The target is lytic murein transglycosylase from Colwellia sp. PAMC 20917.

Target sequence: MSQLSDREKLVASRIAYEAQWYDRAIFTLSKVGYLNDVDLRFPLAFADEITHSSGIYKINPAWAFAIARRESSFMADANSPAGAKGLMQVMPATAKHLQKRKVTNKRLMNAKDNIKLGTKYLKRLLDRHDGNQVLATAAYNAGPYRVRSWLKGLEPMPADIWIETIPYKETREYVKSVMAYQEIYQIKVGQDVSLFDQIFTMSIAQ

Starting binder: DRVRRYGFIRFYEYRYDDGRIVRIFVFPADDGDVVYVIIRFSSPNGTGYIIPVVPDEDLDDFLDRLERILR

Co-folded model of the target and the binder:
Amino acid sequence: MSQLSDREKLVASRIAYEAQWYDRAIFTLSKVGYLNDVDLRFPLAFADEITHSSGIYKINPAWAFAIARRESSFMADANSPAGAKGLMQVMPATAKHLQKRKVTNKRLMNAKDNIKLGTKYLKRLLDRHDGNQVLATAAYNAGPYRVRSWLKGLEPMPADIWIETIPYKETREYVKSVMAYQEIYQIKVGQDVSLFDQIFTMSIAQ
Amino acid sequence: DRVRRYGFIRFYEYRYDDGRIVRIFVFPADDGDVVYVIIRFSSPNGTGYIIPVVPDEDLDDFLDRLERILR
């Protein structure tokens, strides 16, 4: 009872609160004990490899971290029932297309090689969609031809509405998860901008 | 209270006359009954963040407490 009254007094001290409000918010929230679990759930695994390869292909490394977290939770030897391989779940056919020759499963299970292929593919998809990361993320999961079919004849709409209209439940949830994970990773890698500032103004059209 | 819902994201924004902004994004976790509450603070003097991981059943009470702090 008195603890709630003390917290109410802190909020009621509005003038001092407005001067140092984020310090007070952080202090109050730290008392509820929820703050530290995100570092365990969202590790900066393979950070040197991901950051380096993302720099080469000129994509946001936070996006690559988010994809790897969603695809395998950073398990370098992950193998899906559909045959996707490694840390970024690259399909062998995709790897062959990117490299213009067959890529061995050994290389696909190597974290450094898989990261290079996955980030190269992300860049390819991003360019295909004129820099639209929402569309590129959907295409990473569902394939670029499927996404193109979903855009055929589309009247322009806000990106958040378009995401809810994705026919495949898996792809719809995948896009939402990657966006959330990327917001977290942008914070963890020290990027001062929010992904959602871009998305809230984004329109999806054919 | 300046709550905006934007599609699948529960989004709260508090703007203050001196240029301070608080943005709150609420996401379900993919691996449990928890919610990620991403709180970004910005002002002319700098930025900050905290990311509470809140059980689903606690979320509304947590957000009520947070609103009282920010008002």

Nothing here was measured experimentally: all structures and binding effects are computational predictions.

## Trial 1: F25L

What happens when leucine replaces phenylalanine on the binder's second strand?

Prediction: F25L ties with the starting design, which remains the current lead. F25 rests against target F196 and F200. As the binder shifts, the smaller leucine keeps F196 and exchanges F200 for E183, suggesting that a ring is not essential here.

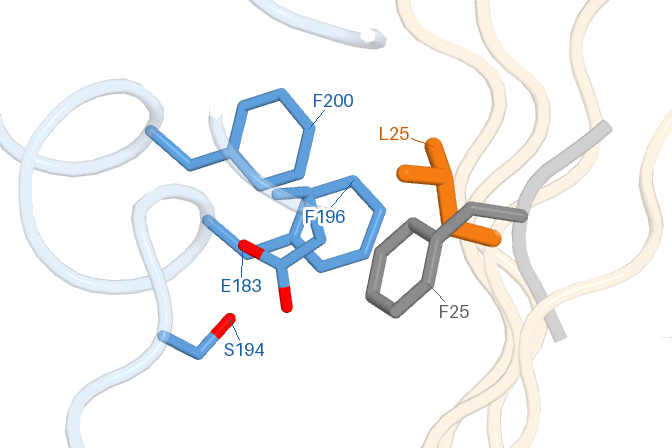
F25L near target E183, F196 and F200, with the old side chain in gray, the new one in orange and target residues in blue. Dashes in these pictures mark polar contacts in a single prediction; the text counts only contacts that most of the models share.

## Trial 2: V22M

Does a longer side chain on the same strand help?

Prediction: V22M leaves the score about level and is set aside. Neither valine nor methionine holds a steady target contact. The binder moves, and its F27 trades target F196 for I184 with no net benefit.

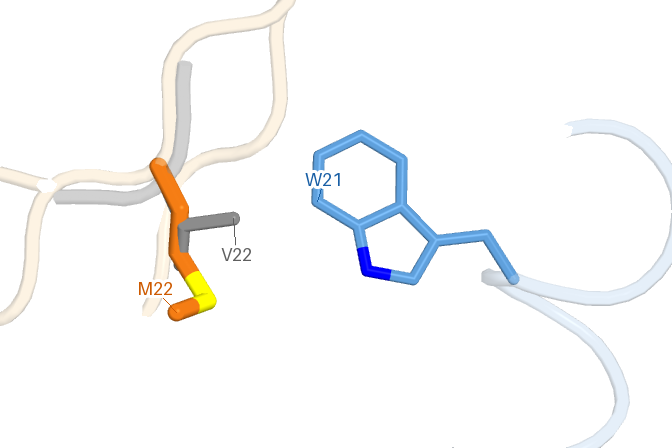
V22M beside target W21.

## Trial 3: Y6N

How does a small amide compare with tyrosine in the binder's early loop?

Prediction: Y6N brings no appreciable change and is not kept. Y6 packs against target D160 and F200 and hydrogen-bonds to the target's I199 backbone, whereas asparagine only grazes D160 and I161. The tyrosine seems dispensable, perhaps because the shifted binder finds other contacts, including a hydrogen bond from its F8 backbone to target E164.

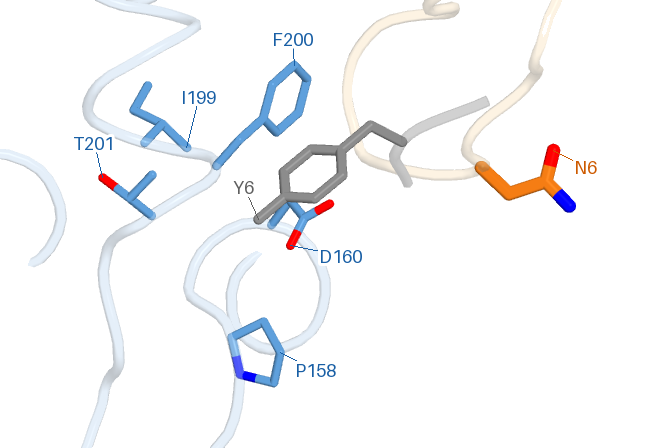
Y6N with target D160, I199 and F200.

## Trial 4: R20M, V22I and S42L

What do three hydrophobic replacements on the second and third strands do together?

Prediction: The combination is inferior by the score and is discarded. None of the original residues has a steady target contact, and the new complex cannot be modelled with confidence. Contacts therefore cannot explain the loss or assign it to one replacement.

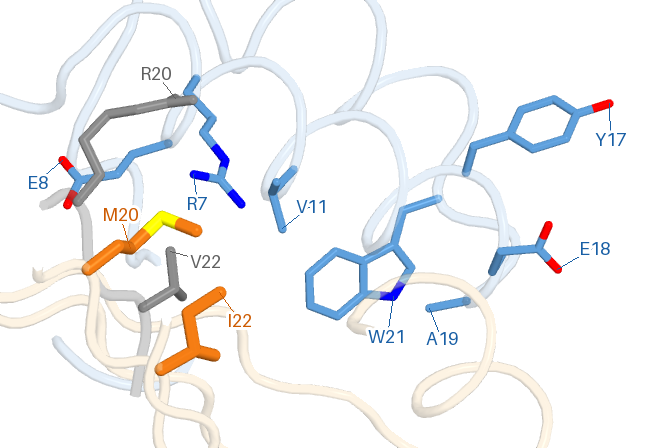
R20M and V22I near target Y17, E18 and W21.

## Trial 5: S42Q

What about a longer polar residue on the third strand?

Prediction: With S42Q the score hardly moves, so the current lead stands. Neither side chain engages the target steadily. The binder repositions, bringing its Y16 against target W21 while its D30 loses a salt bridge to target R69, changes that may offset each other.

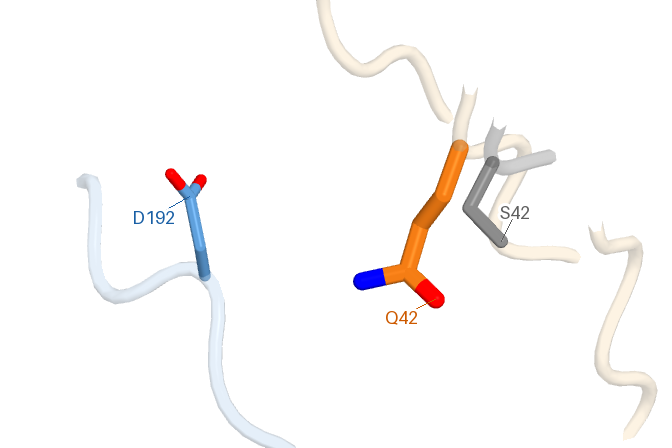
S42Q near target D192.

## Trial 6: I51V

Does trimming one carbon from a fourth-strand contact matter?

Prediction: I51V is neutral by the score, and isoleucine stays. I51 touches target V38 and I187, while valine, in a shifted pose, touches V38 and I184. Either branched side chain appears to suit this hydrophobic patch.

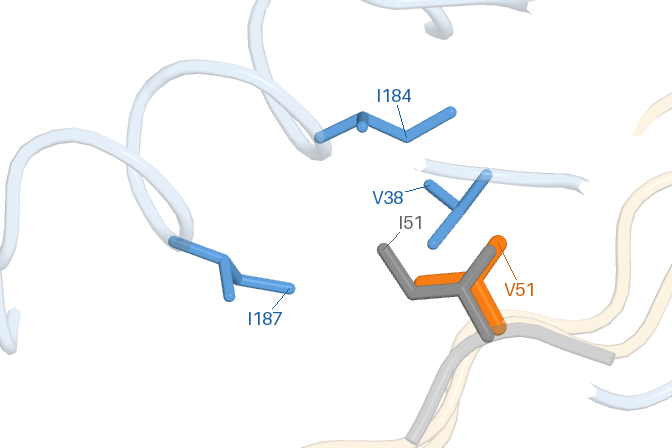
I51V among target V38, I184 and I187.

## Trial 7: P52A

What follows when alanine replaces the neighboring proline?

Prediction: P52A gives a predicted gain and becomes the current lead. Both residues only brush target Y34 and L35, so direct contacts do not explain it. Alanine restores the backbone NH that proline lacks and may fit the strand better while remaining small. The binder also shifts, its D30 gaining a hydrogen bond to target S177 and losing the salt bridge to R69.

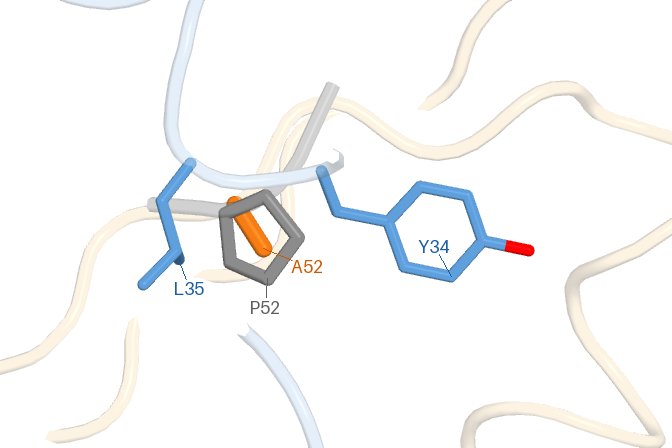
P52A beside target Y34 and L35.

## Trial 8: G7A, Y36D and Y49L

How does the binder fare with a loop glycine and two strand tyrosines replaced?

Prediction: The result is a predicted loss, and none of the three is kept. G7 only skims target D160, whereas A7 packs against D160 and I161 and hydrogen-bonds to D160 through its backbone. D36 forms a salt bridge with target R41 but gives up the tyrosine's packing on F42 and I184. L49 keeps target I187 and adds V38 and I184, but loses a backbone hydrogen bond to Y22. Putting a charge in place of a ring beside hydrophobic residues is a plausible cost, though no replacement is isolated.

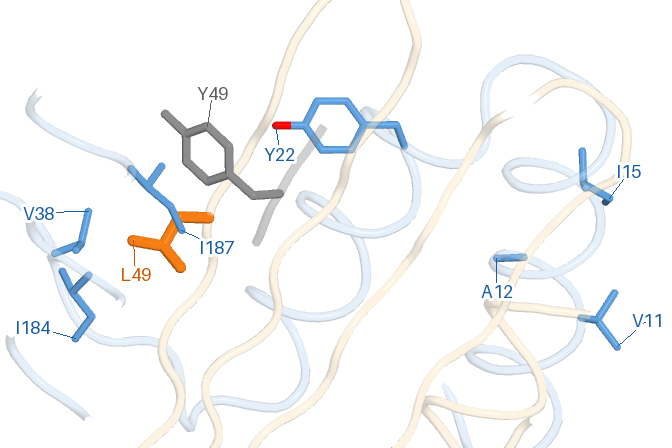
Y49L with target Y22, V38, I184 and I187.

## Trial 9: R40E, S42K and V53A

What comes of two charge changes on the third strand and a smaller residue on the fourth?

Prediction: This design is superior by the score, and all three replacements join P52A in the current lead. R40 forms a salt bridge with target E183, packs against I187 and S194, and hydrogen-bonds to the D192 backbone, while E40 merely grazes V193. K42, like serine, has no steady partner. V53 packs against target D37 and R41 and shares a backbone hydrogen bond with Y34, contacts that fade with alanine. Binder I38 does gain target I187, but the mostly reduced contacts leave the improvement unexplained, and no single replacement can take credit.

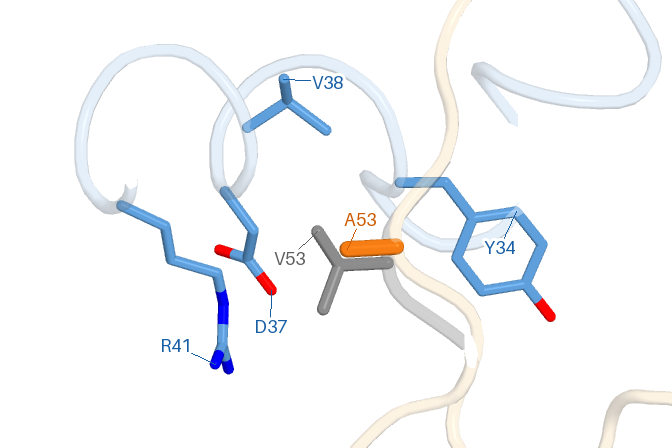
V53A near target Y34, D37, V38 and R41.

## Trial 10: R23L

What is the effect of exchanging a second-strand arginine for leucine?

Prediction: The score is essentially unchanged by R23L, which is not adopted. The salt bridge from R23 to target D197 disappears, and leucine makes only slight contact with target F196. That ion pair seems to contribute little, as is common where water competes for the charges.

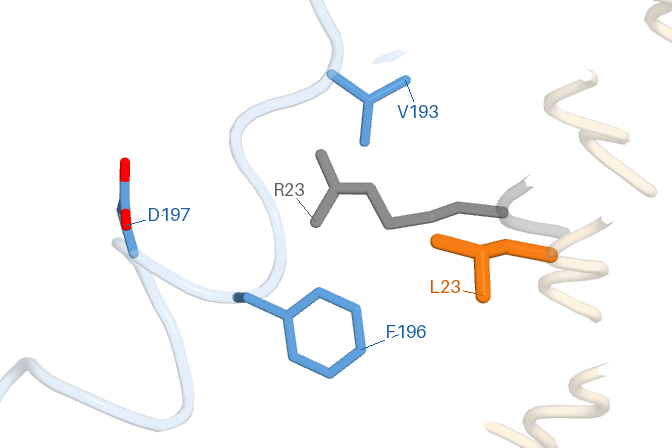
R23L near target V193, F196 and D197.

## Trial 11: V34I

Does one more carbon matter in the loop before the third strand?

Prediction: V34I comes out even with the current lead, so valine stays. V34 packs against target R41, while isoleucine, although larger, only brushes it. Binder I9 and F25 also lose target F200, without a clear penalty.

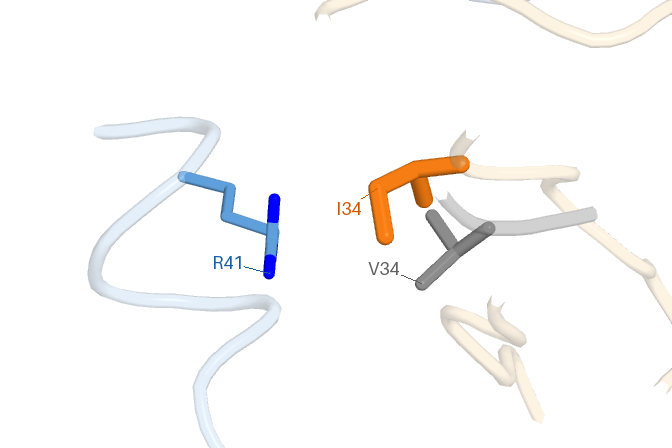
V34I beside target R41.

## Trial 12: Y6R

How does arginine fare in the early loop?

Prediction: Y6R yields a predicted gain and is carried into the current lead. Tyrosine packs against target F200, whereas arginine just reaches target D160. Attraction to that acidic residue could help, and would fit the lack of gain with uncharged asparagine on an earlier design. No steady salt bridge appears, however, so this remains an inference.

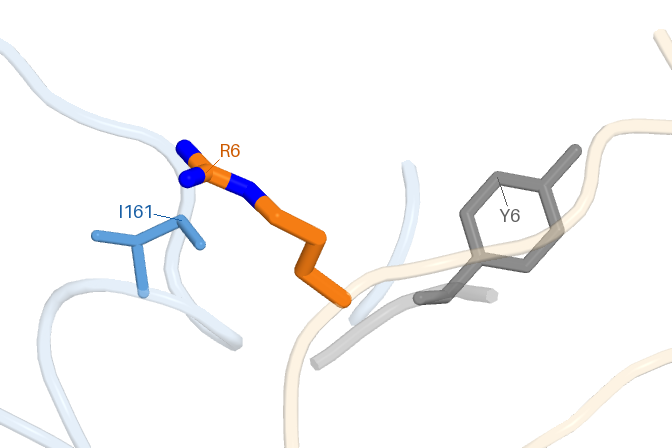
Y6R near target I161, with the old binder laid onto the new pose.

## Trial 13: N45E

What happens when the loop after the third strand gains a negative charge?

Prediction: N45E produces neither a clear gain nor a clear loss and is left out. N45 hydrogen-bonds to target E18, while glutamate simply lies against it. The two acids might be expected to repel, but this loop apparently tolerates the pairing.

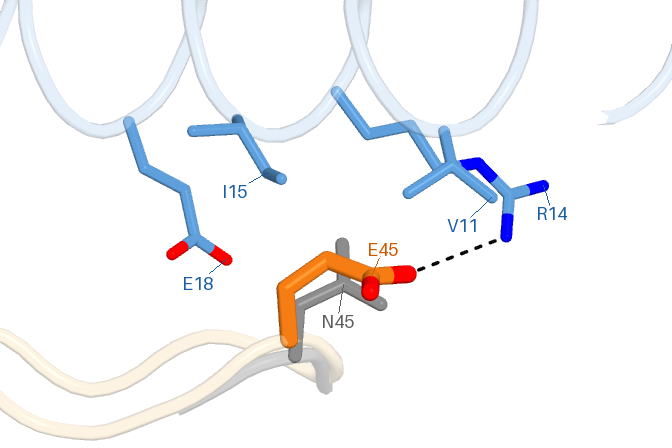
N45E with target R14, I15 and E18.

## Trial 14: A52I

How does a larger, branched residue do at binder position 52?

Prediction: A52I is inferior by the score, so alanine remains. Alanine lightly touches target Y34, L35 and V38, and isoleucine grazes only V38. Elsewhere, binder D18 and D30 lose backbone hydrogen bonds to target R14 and S177, and binder F41 leaves target A25. With alanine ahead of both proline and isoleucine, a small side chain may let the sheet settle best.

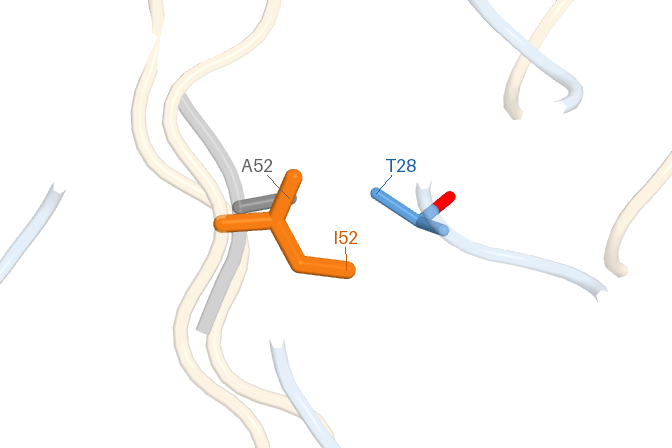
A52I near target T28, with the old binder laid onto the new pose.

## Trial 15: R5F, D33N and Y49L

What results from removing two loop charges along with a strand tyrosine?

Prediction: A predicted loss follows, and the current lead is unchanged. Neither R5 nor F5 contacts the target steadily. N33 lacks the salt bridge that D33 makes with target R41. L49 retains packing on target I187 and V193 and gains a backbone hydrogen bond to Y22, but loses the tyrosine's contact with D192 and its hydrogen bond to the V193 backbone. Either polar loss could matter. Y49L has now appeared in two losing combinations, but never alone.

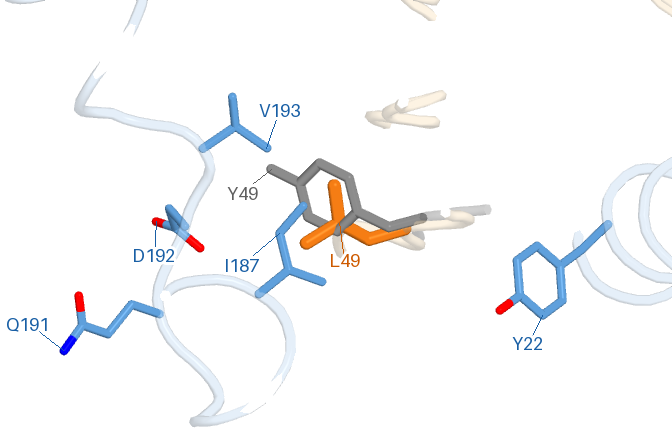
Y49L with target Y22, I187, D192 and V193.

## Trial 16: V34I

How does this replacement behave now that the binder carries R6?

Prediction: This time V34I is a predicted loss, and valine is retained. Both side chains pack against target R41, but binder I9, F27 and A29 lose target F200, I184 and Y181, respectively. The cost may lie in these distant contacts. Given the earlier tie, the effect seems to depend on the rest of the design.

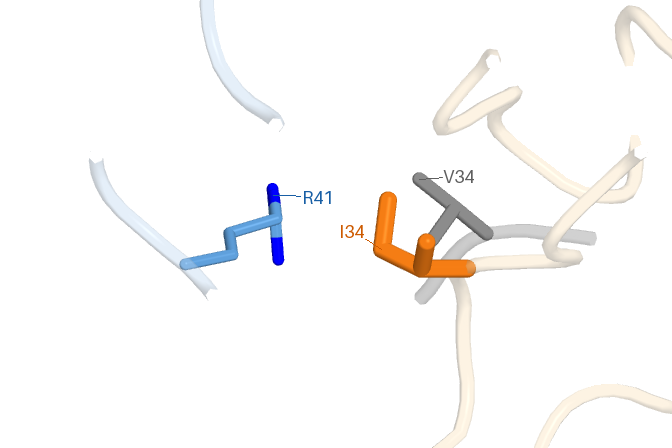
V34I against target R41.

## Trial 17: A29V

What does extra bulk do in the loop after the second strand?

Prediction: The A29V design is inferior by the score and is dropped. Alanine sits against target Y181, whereas valine contacts S177. Binder D31 picks up Y181 but loses its salt bridge to target R41, and binder D30 loses packing on target R70 and a backbone hydrogen bond to S177. The branched side chain may displace this acidic loop from its partners.

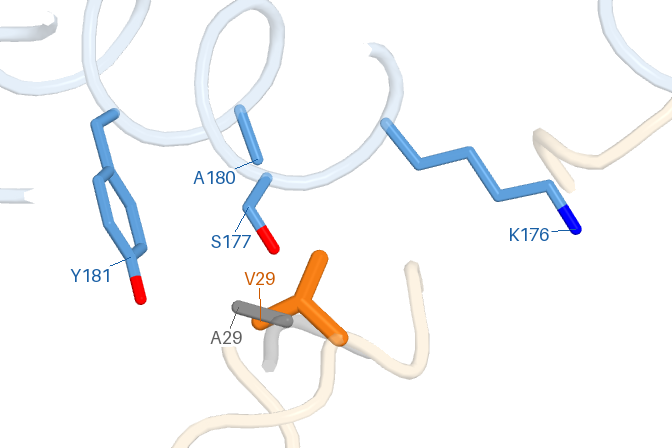
A29V among target K176, S177, A180 and Y181.

## The resulting design

The best design comes from trial 12 and carries Y6R, R40E, S42K, P52A and V53A. It shows a large predicted gain over the start, and its interface is modelled with confidence.

Final sequence: DRVRRRGFIRFYEYRYDDGRIVRIFVFPADDGDVVYVIIEFKSPNGTGYIIAAVPDEDLDDFLDRLERILR

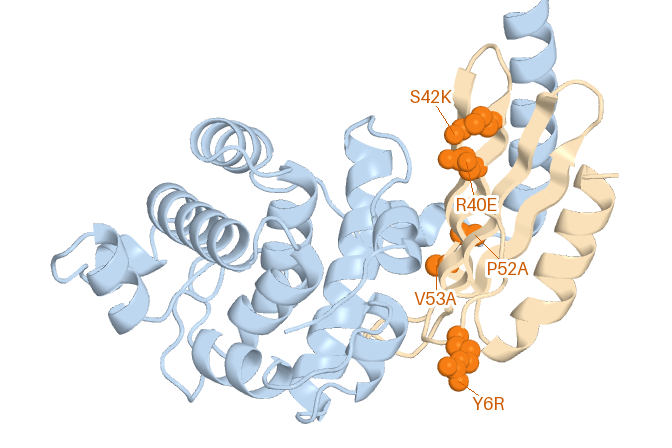
The final complex, with the target in pale blue, the binder in pale orange and side chains that differ from the start as orange spheres.

## What this target wants

The predictions favor a broad hydrophobic face. Binder I9, F11, F25 and F27 cover the target patch around F196 and F200, while Y36, I38, Y49 and I51 cover F42, I184 and I187. Binder F41, I50, F62 and I69 meet the target stretch from W21 to L35. Many of these positions were never varied, although the smaller hydrophobic residues tried at 25 and 51 were tolerated.

The modelled interface also pairs an acidic binder loop, D30, D31 and D33, with target R41, R69 and R70. The predictions favor alanine at binder positions 29 and 52, valine at 34 and arginine at 6. They argue against added bulk at 29, 34 and 52 and, less certainly because other replacements came along, against giving up Y36, Y49 or D33. The salt bridges of binder R23 and R40 appear dispensable, so the presence of a contact alone says little about predicted binding.